Student: The target is a gammaproteobacterial acyl carrier protein: MTSIQNQIEELLGTFWDEREIAIASDPTSINDLGAPMDSLTACEAMIDIDVIVGKKVPVEVVIRNGGYESRDQFIQQVTEGVLTYLGKGNE

The starting binder is a nanobody: QVQLVESGGGLVQVGGSLRLSCVVSGSVFYLFPVGWYRQAPGKRREMVADISAGGDTEYAGSVKGRFTISRDNAKKTSYLQMNNVKPEDTGVYYCRLRAGNDYWGQGTQVTVSS

Folding the sequences together gives this model.
Amino acid sequence: MTSIQNQIEELLGTFWDEREIAIASDPTSINDLGAPMDSLTACEAMIDIDVIVGKKVPVEVVIRNGGYESRDQFIQQVTEGVLTYLGKGNE
Amino acid sequence: QVQLVESGGGLVQVGGSLRLSCVVSGSVFYLFPVGWYRQAPGKRREMVADISAGGDTEYAGSVKGRFTISRDNAKKTSYLQMNNVKPEDTGVYYCRLRAGNDYWGQGTQVTVSS
């Protein structure tokens, strides 16, 4: 359903934008040597994803270990992972 | 986790006004429609009003023109303004968040007396 996909994408965009501003504002951050969005931070978005889709989606099948390099990569890959999981959940 | 808490119920005179509130926990309230439902003793729970994520409203015919549903996404709250109340408005009022699952509040009692 396009409305669920849109809800996921909107959440993830907002999530990224809030985190990007926080990271850019921290002069003591050494995370500028790694991915802009690390995997632990990305896992926090899954709490809200579960509310959108109405079931628990396992973090380990959606969130990549190395985090995400860009806003578009984060939104696309997490959304695709969630939707793929939901398509397989009818077993 | 999502919790809904209704408040503002109580005793109101026929023709009076009352405002109900539904506070929703969780960061994604803004994505989902909210509805208000009511149930009188011995009757089925019925829809009273609904407001979409975008602010579009719908009302049961029995309350149209007297009740107004609204939402404040910053406060994660939906309101039901009840004006010109009638004895048939008596019942328990519930809010509902239509997310991936339905989430319901515990309800707040409204009693209309003459």
């Amino acid at each position: 359903m396009t409305s669920i996909q849109n809800q996921i994408e909107e959440l993830l965009g907002t999530f990224w934008d809030e985190r990007e501003i926080a990271i850019a504002s921290d002069p003591t951050s050494i995370n500028d040597l790694g991915a802009p969005m690390d995997s632990l931070t990305a896992c926090e978005a899954m709490i809200d994803i579960d509310v959108i889709v109405g079931k628990k989606v396992p973090v380990e099948v959606v969130i990549r270990n190395g985090g995400y390099e860009s806003r578009d990569q984060f939104i696309q890959q997490v959304t695709e992972g969630v939707l793929t999981y939901l398509g397989k959940g009818n077993e | 986790q999502v919790q809904l808490v209704e408040s503002g119920g109580g005793l109101v005179q026929v023709g009076g006004s009352l405002r109900l509130s539904c506070v929703v926990s969780g960061s994604v309230f803004y994505l989902f429609p909210v509805g208000w439902y009511r149930q009188a003793p011995g009757k089925r729970r019925e829809m009273v009003a609904d407001i979409s994520a975008g602010g579009d409203t719908e009302y049961a015919g029995s309350v149209k023109g007297r009740f107004t549903i609204s939402r404040d996404n910053a406060k994660k709250t939906s309101y039901l303004q009840m004006n010109n109340v009638k004895p048939e408005d008596t019942g328990v009022y519930y809010c509902r968040l239509r997310a991936g699952n339905d989430y319901w509040g515990q309800g707040t009692q409204v009693t209309v007396s003459s």

Where do they meet?

Tutor: On a mostly helical patch of the target. In the nanobody's CDR1, Ser27 and Val28 meet target Asp48, Tyr30 and Leu31 lie against Glu10, and Phe32 rests on Val51 and Ile52. CDR3 reaches target Val51, Ile52 and Gly54, and framework Val2 also touches Val51. Numbering is sequential along each chain, with no antibody scheme. Nothing here is measured: the structures are predicted, and each mutation's effect is inferred from how a model rates the interface.

Student: With that nanobody as the working design, what does p.Phe32Ile do?

Tutor: It is predicted to impair binding severely. The CDR1 ring covers target Val51 and Ile52, whereas the isoleucine variant has no reliable pose. Being hydrophobic is apparently not enough; a shorter, branched side chain may fail to cover the same surface.

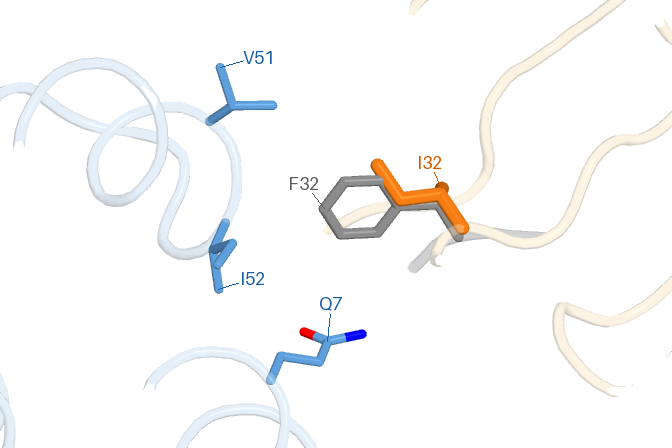
The p.Phe32Ile variant laid onto the earlier pose near target Gln7, Val51 and Ile52, with the old side chain gray, the new one orange and target residues blue. These views use one predicted model apiece and draw its polar contacts as dashes; the text goes by what most predictions agree on, which may be fewer bonds.

Student: What about p.Arg98Glu in CDR3?

Tutor: The modelled interface is essentially unchanged. Neither arginine nor glutamate makes a stable contact with the target, which probably explains why reversing the charge matters so little. Arg98 stays.

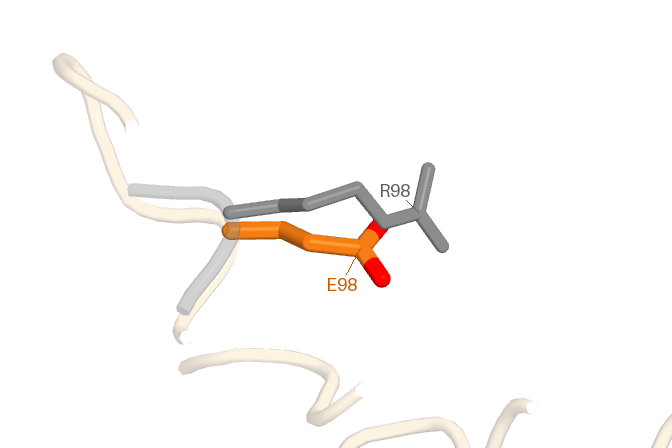
The p.Arg98Glu mutation, with no target residue close enough to be drawn.

Student: And p.Leu31Thr in CDR1?

Tutor: That variant underperforms badly in silico. Leu31 lies against target Glu10 and Ile52, and its backbone hydrogen-bonds to Gln7. With threonine, the model cannot place the binder with confidence. The backbone could still make that bond, so the loss of nonpolar bulk is the likelier cause.

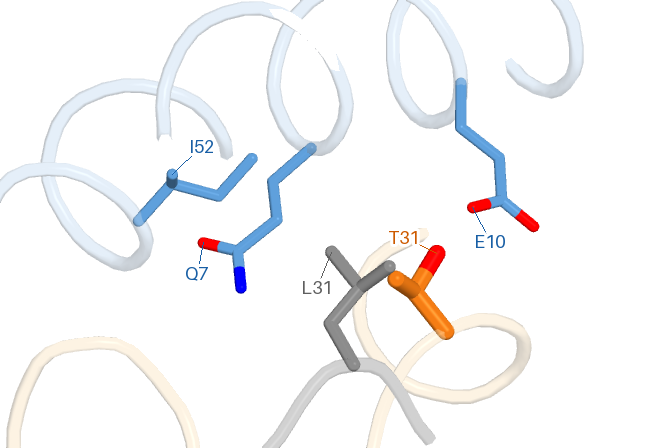
The p.Leu31Thr mutation beside target Gln7, Glu10 and Ile52.

Student: How does p.Phe32Gly fare?

Tutor: The modelled interface deteriorates sharply. Glycine removes the whole side chain that covers target Val51 and Ile52, and no dependable pose remains. It may also loosen the loop. Phe32 is retained.

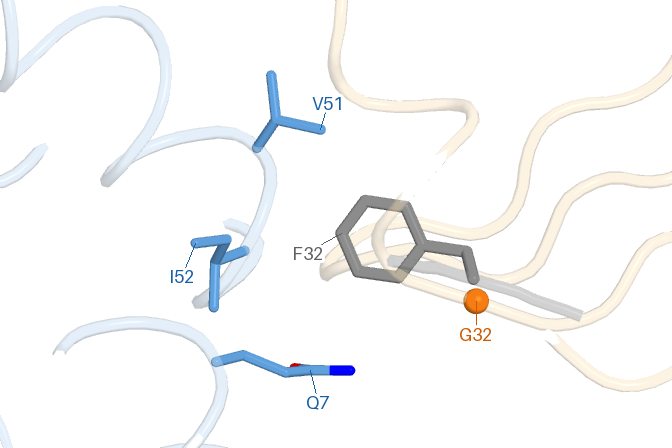
The p.Phe32Gly variant laid onto the earlier pose near target Gln7, Val51 and Ile52.

Student: Suppose we combine p.Val28Asn + p.Tyr30Arg.

Tutor: Together they are predicted to impair binding greatly. In CDR1, Val28 sits against target Asp48 and Val51, and Tyr30 against Glu10; the variant has no convincing placement. Asparagine makes a nonpolar contact polar, which could be costly, but this pair cannot tell us which mutation is responsible. Neither is carried forward.

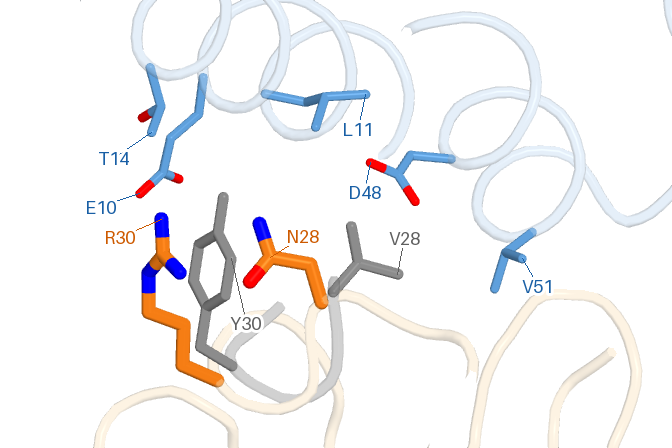
The p.Val28Asn + p.Tyr30Arg variant laid onto the earlier pose near target Glu10, Leu11, Thr14, Asp48 and Val51.

Student: What happens with p.Asn101Lys in CDR3?

Tutor: It outperforms the start in silico and becomes the working design. Asn101 touches target Gly54 and hydrogen-bonds to its backbone, while lysine only grazes it. CDR1 shifts as well: Val28 trades target Val51 for Leu11, and Ser27 loses its hydrogen bond to Asp48. These contacts do not clearly explain the gain.

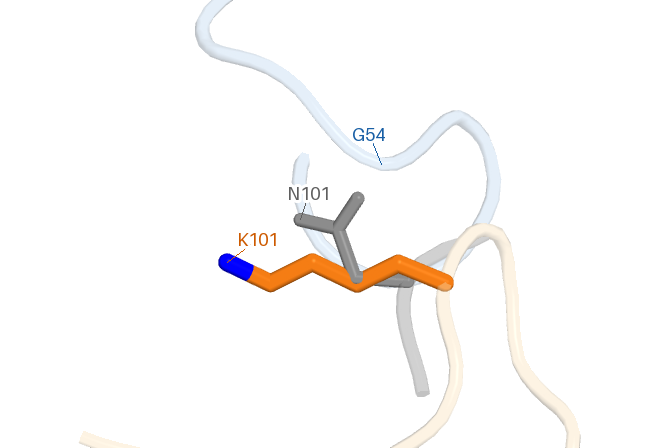
The p.Asn101Lys mutation beside target Gly54.

Student: On that background, what about p.Gly26Leu + p.Ser27Leu?

Tutor: The modelled interface improves, and both CDR1 leucines join the working design. Gly26 only brushes target Val51, but Leu26 settles against Asp48 and Val51. Ser27 rests on Val51, whereas Leu27 reaches Leu11, Thr14 and Phe15, with a backbone hydrogen bond to Asp48. Burying more nonpolar surface plausibly helps, though the credit belongs to the pair.

The rest of the loop adjusts. Val28 moves from target Asp48 to Glu10, and Tyr30 gains a hydrogen bond to Glu10. Leu31 leaves Ile52 and swaps its hydrogen bond to Gln7 for packing against it.

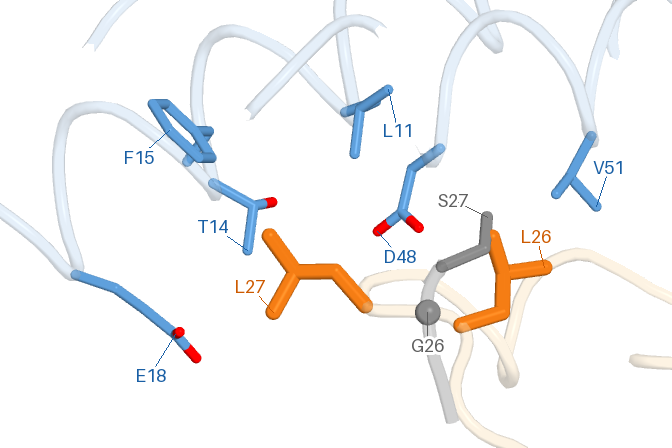
The p.Gly26Leu + p.Ser27Leu mutations, with the old binder laid onto the new pose, near target Leu11, Thr14, Phe15, Glu18, Asp48 and Val51.

Student: What does p.Leu27Gly do from there?

Tutor: Predicted binding suffers heavily, and no trustworthy pose emerges. Glycine has nothing to offer target Leu11, Thr14 and Phe15. Leu26 is still present, so this suggests that the Leu27 side chain matters in its own right.

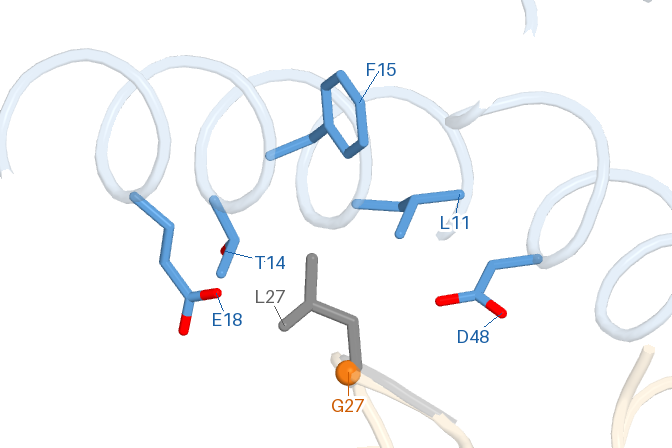
The p.Leu27Gly variant laid onto the earlier pose near target Leu11, Thr14, Phe15, Glu18 and Asp48.

Student: And p.Lys101Thr?

Tutor: It performs about the same in silico. Lys101 by now rests against target Gly54, and threonine does likewise, so neither lysine's length nor its charge seems essential. The working design keeps lysine.

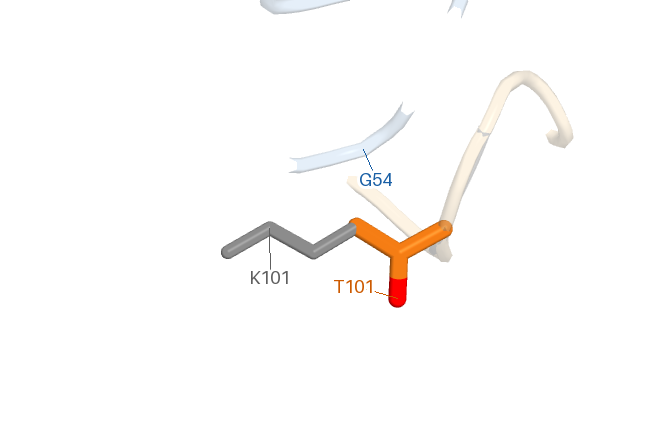
The p.Lys101Thr mutation beside target Gly54.

Student: What about its CDR3 neighbour, with p.Gly100Leu?

Tutor: The modelled interface deteriorates drastically. Gly100 forms backbone-to-backbone hydrogen bonds with target Val51 and Ile52, while the leucine variant has no credible pose. Glycine allows close approach and unusual backbone angles, and a side chain could interfere with either.

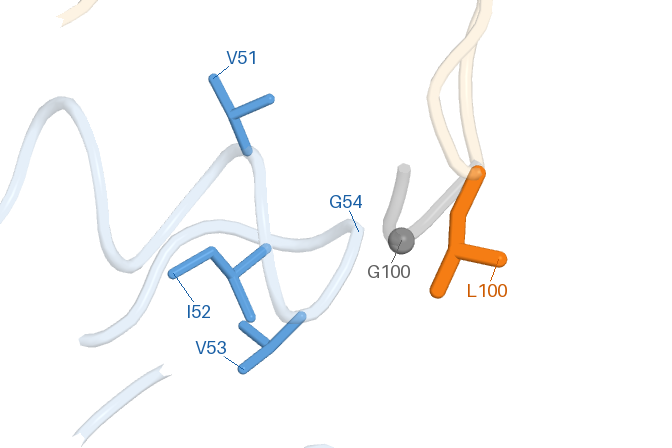
The p.Gly100Leu mutation beside target Val51, Ile52, Val53 and Gly54.

Student: How does p.Leu27Tyr compare with the working design?

Tutor: It underperforms by a wide margin in silico, with no secure placement. Leucine fits against target Leu11, Thr14 and Phe15, where tyrosine's rigid ring and polar tip may not be accommodated. Given the glycine result, the position seems to need a nonpolar side chain of moderate size.

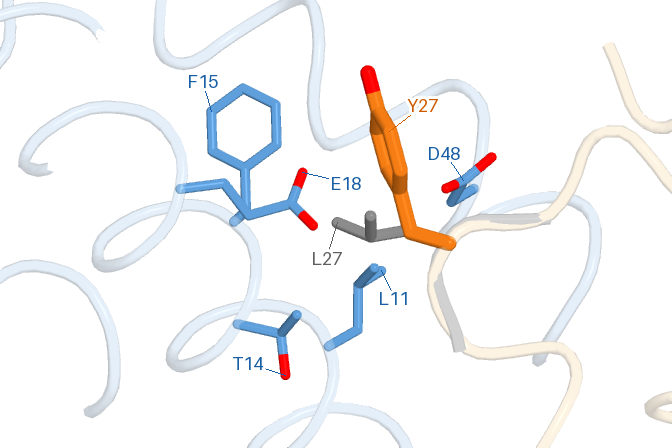
The p.Leu27Tyr variant laid onto the earlier pose near target Leu11, Thr14, Phe15, Glu18 and Asp48.

Student: What comes of p.Phe32Trp + p.Gly100Thr?

Tutor: The pair is predicted to impair binding severely, leaving the pose uncertain. Phe32 now contacts target Gln7 and Ile52, and Gly100 bonds to the backbone of Val51 and Ile52. Tryptophan could be too large, but threonine at position 100 could explain the result alone, so we cannot judge tryptophan separately.

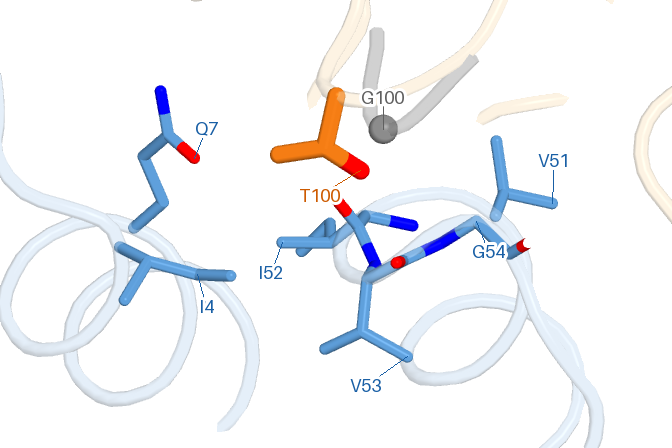
The p.Gly100Thr mutation, with its variant laid onto the earlier pose, near target Ile4, Gln7, Val51, Ile52, Val53 and Gly54.

Student: And p.Leu26Ile + p.Gly100Thr?

Tutor: Here too the modelled interface deteriorates greatly, and no reliable pose is found. Isoleucine branches closer to the backbone and might disturb the fit of Leu26 against target Asp48 and Val51. Losing Gly100 and perhaps its backbone bonds is the stronger suspect, though neither mutation is isolated. The working design stands.

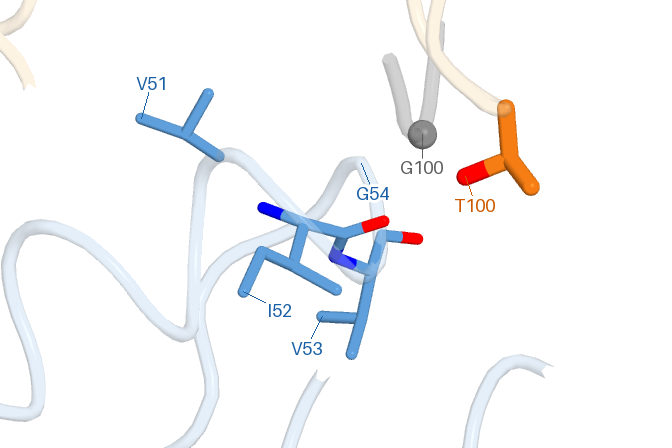
The p.Gly100Thr mutation, with its variant laid onto the earlier pose, near target Val51, Ile52, Val53 and Gly54.

Student: What does p.Tyr30Arg do by itself?

Tutor: It is predicted to improve binding, and enters the working design. Tyr30 lies against target Glu10 and hydrogen-bonds to it and Thr14. Arginine replaces those contacts with a salt bridge to Glu10, and the complementary charge probably accounts for the gain. That casts suspicion on p.Val28Asn in the earlier pair, although the surrounding loop has changed since.

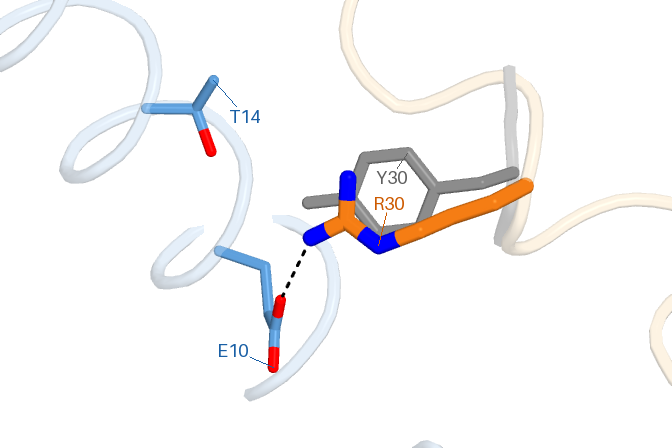
The p.Tyr30Arg mutation beside target Glu10 and Thr14.

Student: What about p.Tyr103Trp in CDR3?

Tutor: Predicted binding holds about level. Both residues lean on target Val51 and hydrogen-bond to its backbone. Each offers an aromatic surface and a hydrogen-bond donor, so they appear able to do the same job. Tyr103 remains.

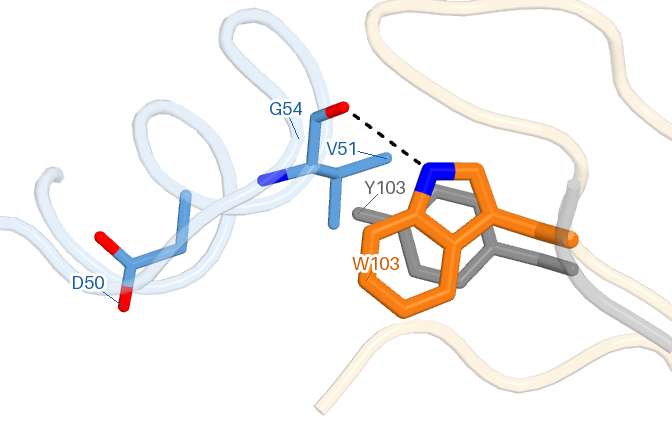
The p.Tyr103Trp mutation beside target Asp50, Val51 and Gly54.

Student: How does p.Phe32Ala fare?

Tutor: It underperforms markedly in silico, and the model finds no convincing pose. A methyl group is unlikely to span target Gln7 and Ile52 as the ring does. As with isoleucine and glycine, a smaller residue seems unable to replace phenylalanine.

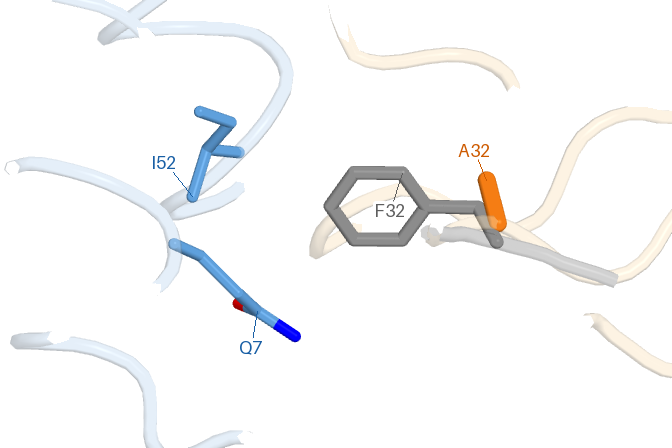
The p.Phe32Ala variant laid onto the earlier pose near target Gln7 and Ile52.

Student: And p.Arg30Lys + p.Gly100Leu?

Tutor: The modelled interface deteriorates substantially, so neither is kept. Lys30 preserves the salt bridge to target Glu10. Leu100, however, lies against Val53 and Gly54 and lacks glycine's backbone bonds to Val51 and Ile52. Binder Ala99 loses its contact with Val51, and Tyr103 its hydrogen bond there. In CDR1, Phe32 exchanges target Gln7 for Val51, while Val28 gains Ile52 and a backbone bond to Asp48. Leu100 is the likely cause, since it is also very damaging alone.

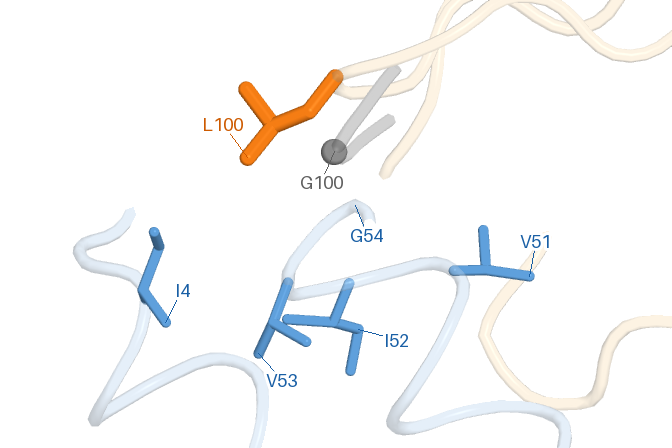
The p.Gly100Leu mutation beside target Ile4, Val51, Ile52, Val53 and Gly54.

Student: Which design comes out best overall?

Tutor: The one carrying p.Gly26Leu + p.Ser27Leu + p.Tyr30Arg + p.Asn101Lys. It far outperforms the start in silico, though its predicted interface is only moderately confident.

Its sequence is: QVQLVESGGGLVQVGGSLRLSCVVSLLVFRLFPVGWYRQAPGKRREMVADISAGGDTEYAGSVKGRFTISRDNAKKTSYLQMNNVKPEDTGVYYCRLRAGKDYWGQGTQVTVSS

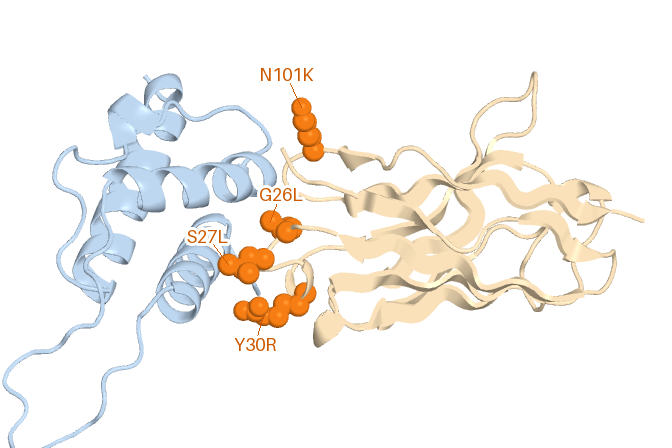
The whole final complex, with the target pale blue, the binder pale orange and side chains that differ from the start as orange spheres.

Student: So what does this target want from a binder?

Tutor: The predictions favor a largely nonpolar CDR1 with one well-placed charge. Leu27 covers target Leu11, Thr14 and Phe15, alongside Leu26 on Asp48 and Val51 and Val28 on Leu11. Leu31 lies against Gln7 and Glu10, the Phe32 ring covers Gln7 and Ile52, and positively charged Arg30 pairs with Glu10.

In CDR3, they favor glycine at position 100, bonding to the backbone of target Val51 and Ile52. Position 103 accepts tyrosine or tryptophan against Val51, position 101 takes lysine or threonine, and position 98 tolerates a charge reversal.

They argue against shrinking Phe32, replacing Leu31 with a small polar residue, putting glycine or tyrosine at position 27, or adding a side chain at position 100. A polar residue at position 28 is also suspect, on weaker evidence.